Mutating a nanobody against the Pam3 baseplate plug protein gp18

The target was a gp18 domain-containing plug protein from the baseplate of cyanophage Pam3, and the binder was a nanobody. All structures and binding effects described here were inferred by computation, not observed.

Target sequence: MRIEIDKNKIPYVFTFKSGSEIYLLRIKHFKTNDRIYVDIMDEDGEILLENEKLICGRPLGWFMLEDDNKNINNDFLNCYIVPLAQDNKEIPVTFENFCETVFLEYFEIEEDEEDVE

Starting nanobody: DVQLVESGGGLVQPGGSLRLSCAASGRIYFSDLMGWFRQAPGKEREFVVAIFFGIIFGDAVSLEGRFTISRDNAKNTVYLQINSLRPEDTAVYYCASAKIPRRPRVSPPEYYKYWGQGTLVTVSS

Structure prediction before any mutation:
Amino acid sequence: MRIEIDKNKIPYVFTFKSGSEIYLLRIKHFKTNDRIYVDIMDEDGEILLENEKLICGRPLGWFMLEDDNKNINNDFLNCYIVPLAQDNKEIPVTFENFCETVFLEYFEIEEDEEDVE
Amino acid sequence: DVQLVESGGGLVQPGGSLRLSCAASGRIYFSDLMGWFRQAPGKEREFVVAIFFGIIFGDAVSLEGRFTISRDNAKNTVYLQINSLRPEDTAVYYCASAKIPRRPRVSPPEYYKYWGQGTLVTVSS
Repeated sequence: MRIEIDKNKIPYVFTFKSGSEIYLLRIKHFKTNDRIYVDIMDEDGEILLENEKLICGRPLGWFMLEDDNKNINNDFLNCYIVPLAQDNKEIPVTFENFCETVFLEYFEIEEDEEDVE
Repeated sequence: DVQLVESGGGLVQPGGSLRLSCAASGRIYFSDLMGWFRQAPGKEREFVVAIFFGIIFGDAVSLEGRFTISRDNAKNTVYLQINSLRPEDTAVYYCASAKIPRRPRVSPPEYYKYWGQGTLVTVSS
């Protein structure tokens, strides 16, 4: 699923709904290095993630696993939010390519191995 | 449903290289966890390397960085590049995939839902 962003409004905040959860996303452009950054807040405005630089293929709030049996992700989102280039290229996310050839996508987390609906 | 088919196995001399391919007959999403496993004769199936979005998982120390995973979503294909091949790399190599987990585990085979039939790599002195 694609997160709809109006790059001409950057910097701005908008509501992002995923399942039953409501988040606030703030999109920012740092002109010094020409990079796009995101803040994520809960519906009450509390900061969950701050100044996350968009890197193609890297989920927001994700960090490297230390070994093969440990998995670490953020526990505050019910989805993965990932900047992706249309052709899967590993390119910098810049103002020029953002919302043109690089898009912010989100992916639902599946829990079908649990006894949960 | 997803079906996975490995190819590119064969006989190779020590120090050689091979590129294995894993073609999917269904839609593999960029969000899917994709892994390579191998099973040598008389041994347990062992984790080699995996990819999840742009994140690569593998035990670089024990494999000395000789194994590299990549994916081409346009071709619905995952690759395993094996360099500096050794006799102990002789095994059947399997491609596997899993749907998006809350906390992806990469090495336990039981986390992978779809498996290929395997492709044999033989490294002979």

Numbering runs sequentially along each chain, without an antibody scheme. The site combined a hydrophobic surface, including target Pro59, helical Trp62 and strand residues Tyr80, Val82, Leu84 and Phe107, with polar loops around Asn69 and Asp75. The nanobody's CDR1 and CDR2 lay on the hydrophobic part, while CDR3 ran past Ile109 and Tyr80 to the loops. Each trial mutated the best design so far, the incumbent, and was compared with it.

1. F53G+Y111I was predicted to destabilize the complex. Binder Phe53 in CDR2 had rested against target Pro59, Tyr80, Val82 and Phe107, whereas Tyr111 in CDR3 had no consistent partner. The variant could not be placed reliably on the target. Removing a ring from such a hydrophobic patch was the likelier cause, although the pair was not separated.

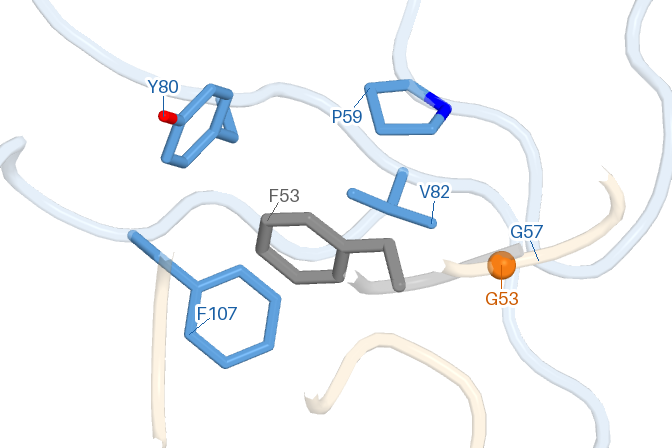
F53G, with the old side chain in gray, the new residue in orange and target residues, including Pro59, Tyr80, Val82 and Phe107, in blue. Dashes in these pictures mark polar contacts in a single prediction; the description keeps to bonds found in a majority of the models.

2. With G58K, predicted engagement was impaired. Binder Gly58 in CDR2 had only grazed target Asp68. A lysine might have paired with that carboxylate, but no dependable binding mode emerged. The contacts did not explain this; perhaps the loop needed glycine's backbone freedom.

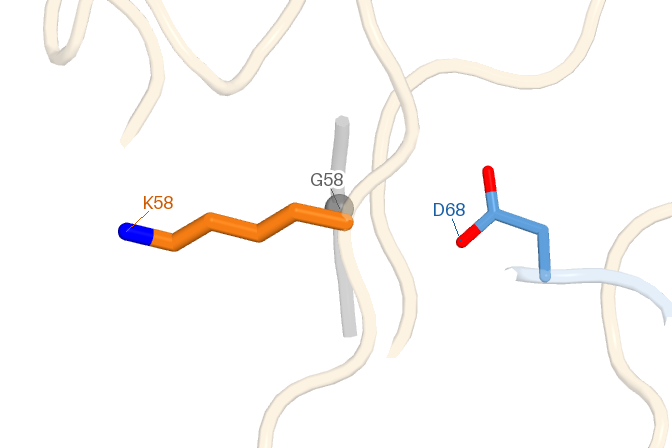
G58K near target Asp68, with the variant laid onto the earlier pose.

3. The F53H mutation compromised predicted affinity, and the binder's placement became uncertain. Histidine kept a flat ring, but a smaller, more polar one, presumably ill suited to the surface of target Pro59, Tyr80, Val82 and Phe107. This time the loss belonged to position 53 alone.

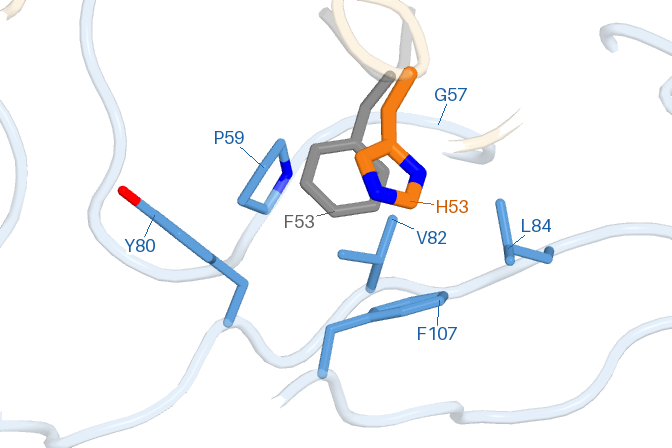
F53H among target Pro59, Tyr80, Val82 and Phe107, with the variant laid onto the earlier pose.

4. F57H+R102Q came out weaker than the incumbent in the prediction. Binder Phe57 had lain against target Trp62. Arg102 in CDR3 had hydrogen-bonded to the backbone of target Asp75 and Leu77, bonded through its own backbone to Tyr80, and leaned on Ile109. With no trustworthy model of the variant, either the more polar ring or the shorter, uncharged side chain could have been responsible.

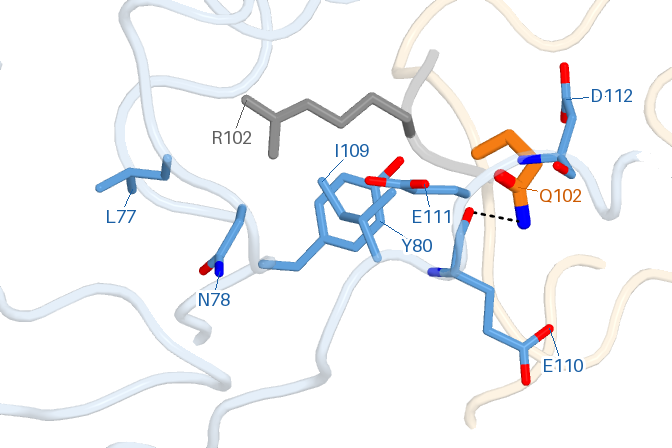
R102Q near target Leu77, Tyr80 and Ile109.

5. For the I100F variant, computed affinity fell. Binder Ile100 in CDR3 had fitted against target Tyr80 and Ile109, and phenylalanine left no well-defined complex. Both residues are hydrophobic, so the trouble was probably the ring's bulk and rigidity.

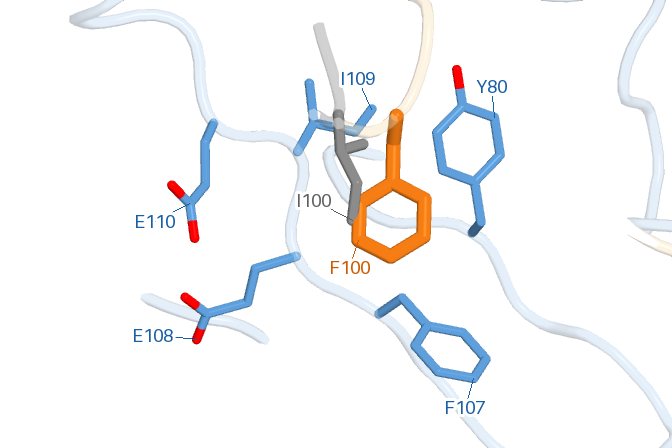
I100F beside target Tyr80, Phe107 and Ile109.

6. For the binder carrying G54P, modelled association was disfavored, with no convincing docked position. Binder Gly54 in CDR2 had made a main-chain hydrogen bond with target Gly57. Proline lacks an amide hydrogen and restricts the backbone, and either feature could have spoiled that pairing.

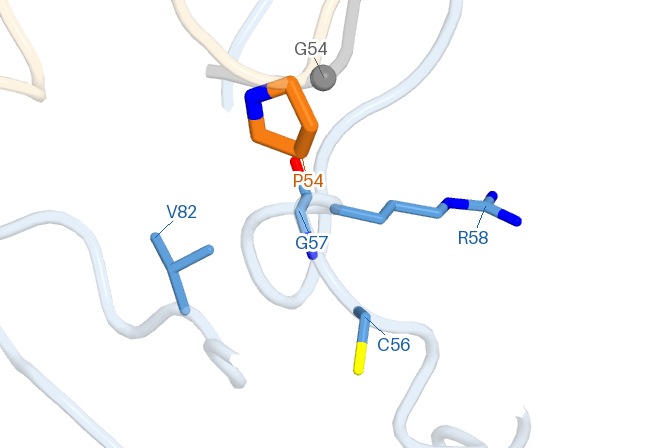
G54P beside target Gly57 and Arg58, with the variant laid onto the earlier pose.

7. I100N+P108N was predicted to leave the complex about as stable as before, and the starting design remained the incumbent. Binder Asn100 kept the contact with target Tyr80 and exchanged Ile109 for a hydrogen bond to the Glu108 backbone, plausibly an even trade. Position 108 of the binder lost a marginal contact with target Asn69, while binder Phe52 picked up target Ile72.

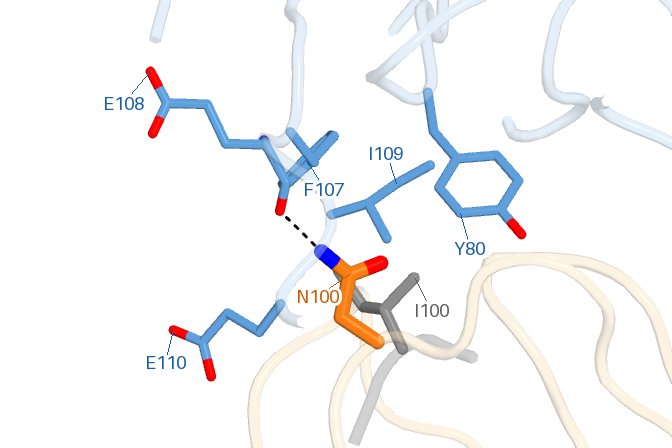
I100N near target Tyr80, Glu108 and Ile109.

8. With F30I+R105K, predicted engagement was enhanced, and this became the incumbent. In CDR1, Phe30 had contacted target Leu84; the smaller, branched Ile30 also reached Asn88 and Phe107. In CDR3, Lys105 settled against target Asn71, which arginine had only brushed. Nearby, binder Arg103 gained a hydrogen bond to target Asn73, and binder Pro104 paired backbones with target Ile72. Both regions seemed to fit more closely, so neither mutation could take sole credit.

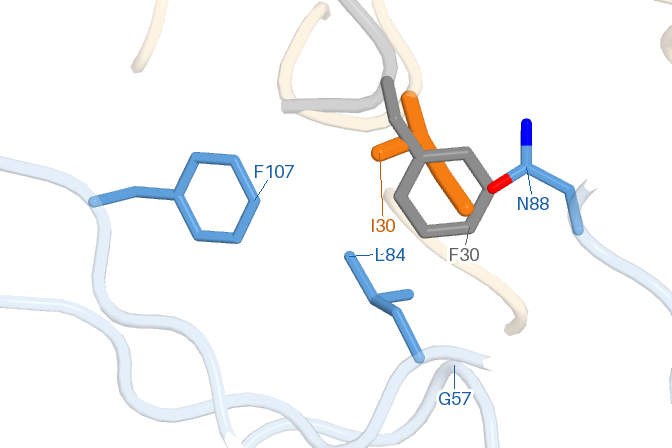
F30I near target Leu84, Asn88 and Phe107.

9. The R102N+K113Y pair compromised predicted affinity. Binder Asn102 still touched target Ile109, as arginine had, and neither residue at binder position 113 engaged the target consistently. However, the nanobody shifted, and its Phe53 lost target Tyr80. As in trial 4, a shorter, neutral residue at 102 accompanied a loss, hinting that arginine's reach or charge suited this acidic neighborhood.

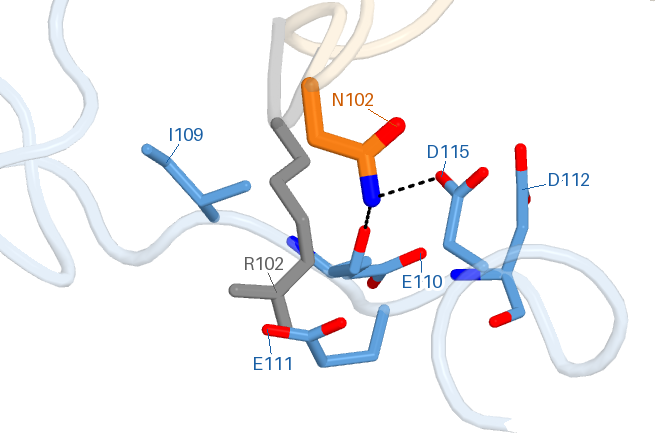
R102N near target Ile109, Glu110, Glu111 and Asp112.

10. G54S+I100M was computed to bind more strongly than the incumbent and replaced it. Binder Ser54 preserved the main-chain bond with target Gly57 and added a side-chain hydrogen bond to its backbone, along with closer packing. Met100 spread across target Tyr80, Phe107 and Ile109, where isoleucine in the incumbent had contacted only Tyr80. A flexible chain could plausibly follow a surface that a rigid ring could not, though the gain may have come from either mutation.

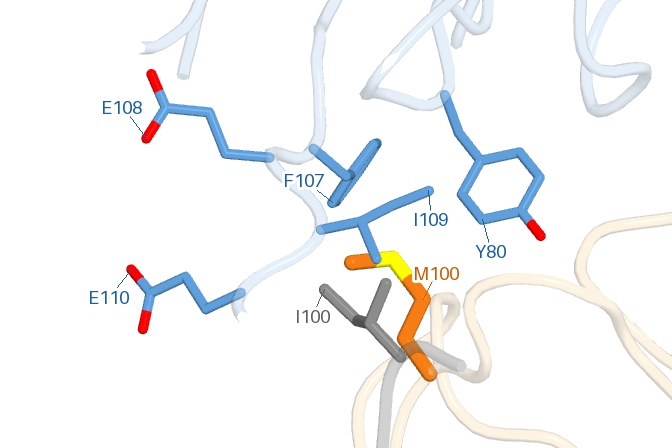
I100M against target Tyr80, Phe107 and Ile109.

11. For the R103N variant, predicted affinity stayed about level, and the incumbent was retained. Binder Arg103 in CDR3 had formed a salt bridge with target Asp75. Asparagine hydrogen-bonded to Asp75 and the Asn74 backbone while lying against Asn73. Neutral polar contacts with this loop apparently compensated for the lost charge.

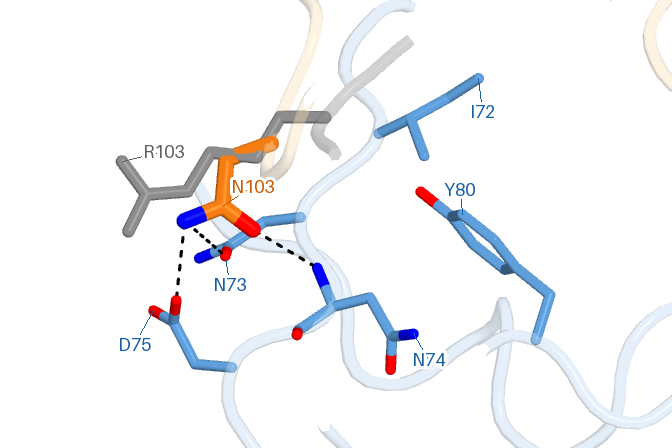
R103N beside target Asn73, Asn74 and Asp75.

12. For the binder carrying I30R+R103S, modelled association was strongly disfavored. Binder Arg30 kept target Leu84 and hydrogen-bonded to Asn88, but lost Phe107. Ser103 gave up target Asp75 for a hydrogen bond to Glu66. The nanobody moved: its Phe53 gained target Gly57 and its Pro104 met Trp62 and Glu66, but Phe53 and Arg102 lost Tyr80, and Met100 lost Ile109. The new contacts seemed a poor substitute for the original hydrophobic fit.

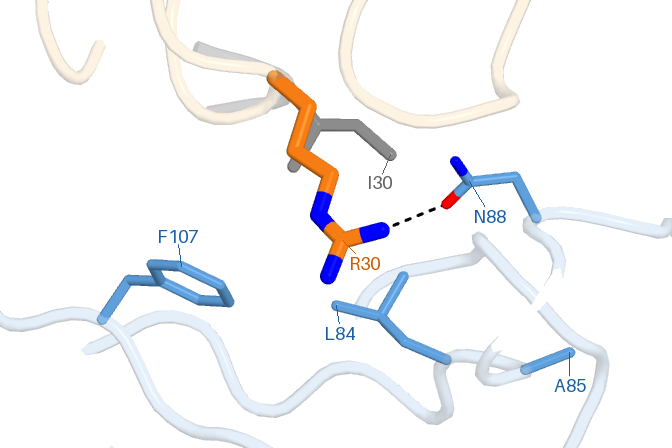
I30R near target Leu84, Asn88 and Phe107.

13. F53L+K113V was predicted to destabilize the complex severely, and no reliable arrangement was found. Binder Lys113 had merely skimmed target Glu117, so suspicion fell on Phe53. Leucine is hydrophobic but lacks the broad face that had covered target Pro59, Tyr80, Val82 and Phe107. Together with trials 1 and 3, this suggested a need for a large, nonpolar ring.

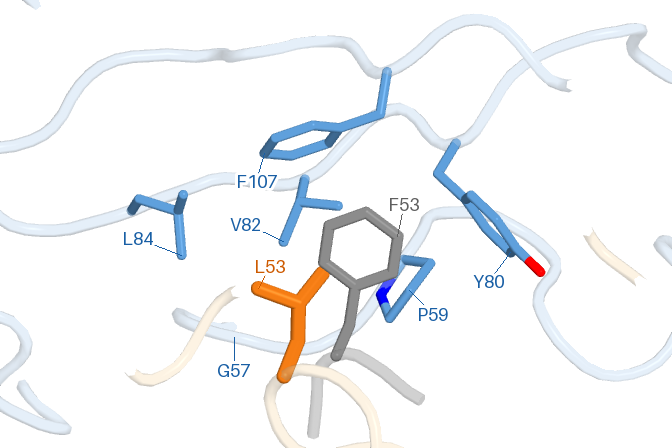
F53L among target Pro59, Tyr80, Val82 and Phe107.

14. With S107D, predicted engagement was enhanced, and the mutation was carried forward. Binder Ser107 in CDR3 had no persistent contact in the incumbent; aspartate came just within reach of target Lys70. Binder Arg102 also exchanged its backbone bond to target Tyr80 for hydrogen bonds with the Asn74 backbone. Charge attraction and a resettled loop were plausible explanations, though the direct contact was slight.

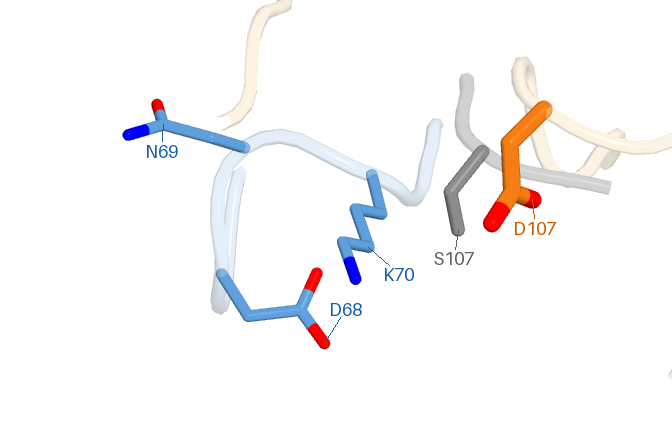
S107D near target Asp68, Asn69 and Lys70.

15. The R103G+P104L pair compromised predicted affinity. Binder Gly103 lost the salt bridge to target Asp75 and only grazed Glu66 and Tyr80. Pro104 had lain against target Ile72 and paired backbones with it; leucine instead met Trp62 and Glu66. As the nanobody shifted, its Arg102 gained Ile72, but Phe52 and Phe57 lost that residue and Phe53 lost Tyr80. CDR3 seemed to have slipped along the target.

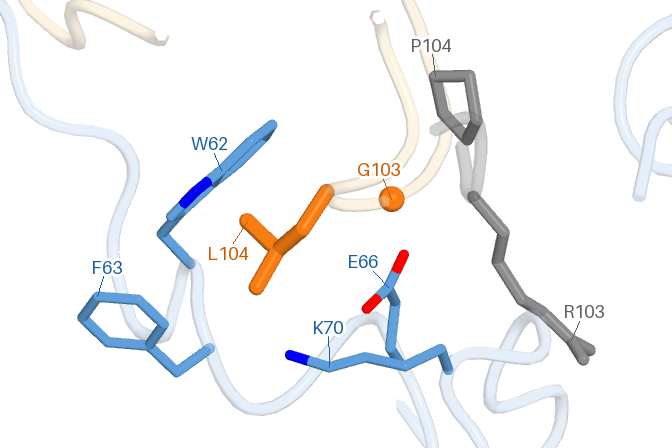
R103G+P104L near target Trp62, Glu66 and Lys70, with the old binder laid onto the new pose.

16. I55W+F57W was far weaker than the incumbent in the prediction. In CDR2, Trp55 kept target Pro59 and Trp62 but lost Arg58. Phe57 had nestled among target Trp62, Asn69, Lys70 and Ile72, yet Trp57 made no lasting contact. Binder Arg102 also lost its backbone pairing with target Asn74. The indoles were probably too bulky, individually or together.

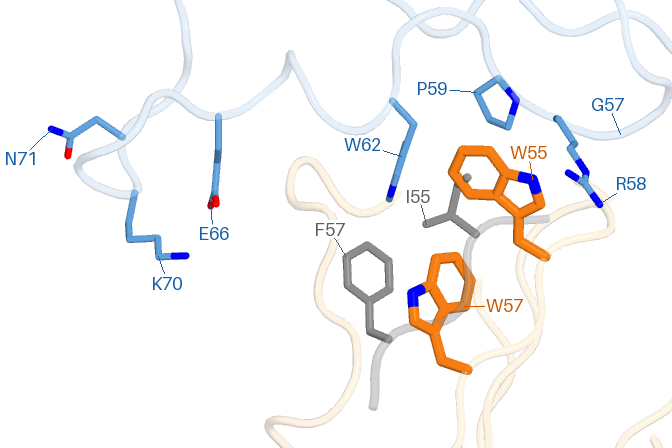
I55W+F57W near target Arg58, Pro59, Trp62 and Lys70.

17. For the P101V+R103I variant, computed affinity fell. Binder Val101 preserved proline's backbone hydrogen bond to target Tyr80, but Ile103 could not replace the salt bridge to Asp75 and only brushed Glu66 and Tyr80. Binder Phe52 and Phe57 again lost target Ile72, while Arg102 moved onto it and lost its Asn74 backbone pairing. The resemblance to trial 15 pointed toward position 103, without clearing valine.

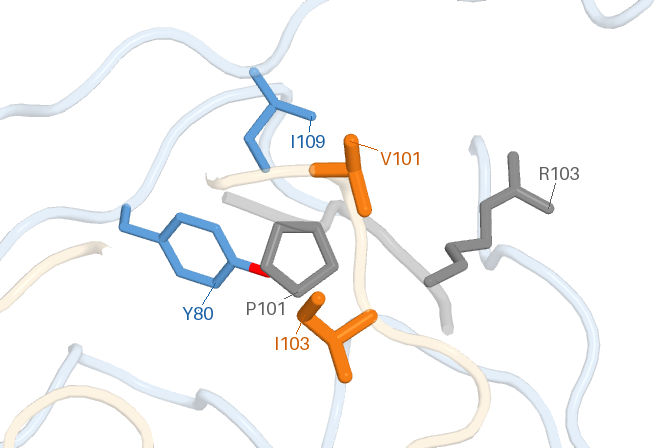
P101V+R103I near target Tyr80 and Ile109, with the old binder laid onto the new pose.

18. For the binder carrying P104L alone, modelled association was favored, making it the incumbent. Binder Leu104 kept the main-chain bond with target Ile72, and although proline's packing there was lost, binder Pro101 moved in against Ile72. Releasing the proline constraint may have let CDR3 settle. Since leucine helped with Arg103 present, the loss in trial 15 probably arose from R103G, alone or in combination.

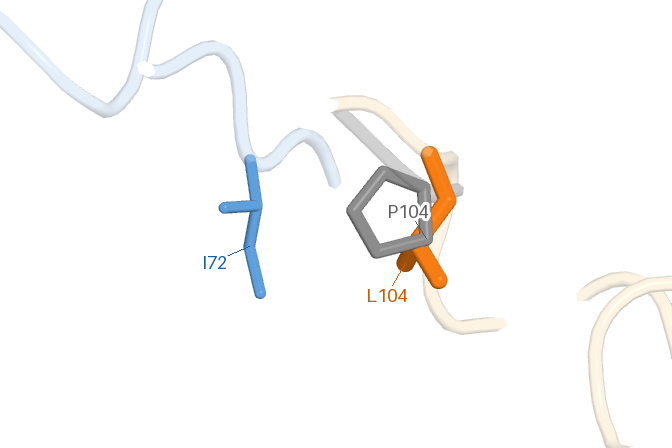
P104L beside target Ile72.

The best design carried F30I+G54S+I100M+P104L+R105K+S107D. It was predicted to bind far better than the start, with a confidently modelled interface.

Final nanobody: DVQLVESGGGLVQPGGSLRLSCAASGRIYISDLMGWFRQAPGKEREFVVAIFFSIIFGDAVSLEGRFTISRDNAKNTVYLQINSLRPEDTAVYYCASAKMPRRLKVDPPEYYKYWGQGTLVTVSS

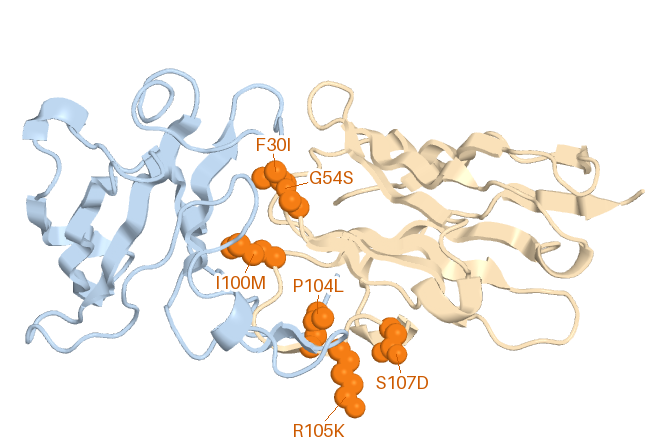
The final complex, with the target in pale blue, the binder in pale orange and side chains differing from the start as orange spheres.

The predictions favored a hydrophobic core with close-fitting side chains. Binder Phe53 covered target Pro59, Tyr80, Val82 and Phe107, while Phe52 and Phe57 shared Trp62 and Ile72, and Ile55 added to the Trp62 contact. Aliphatic residues suited position 30, against target Leu84 and Phe107, and position 100, where methionine reached Tyr80 and the stretch from Phe107 to Ile109. A small serine suited 54, beside target Gly57. Each of those three arrived in a pair, so their individual contributions remained uncertain.

Along CDR3, the models favored backbone pairing of binder Arg102, Leu104 and Val106 with target Asn74, Ile72 and Lys70, respectively. They also favored a residue at 103 able to reach target Asp75, either arginine or asparagine, and an aspartate at 107, which formed a salt bridge with Lys70 in the final model. The clearest things to avoid were histidine at 53, proline at 54, lysine at 58 and phenylalanine at 100. Paired mutations also argued against other replacements of Phe53, tryptophans at 55 and 57, histidine at 57, arginine at 30, shortening Arg102, and any residue at 103 that let go of Asp75.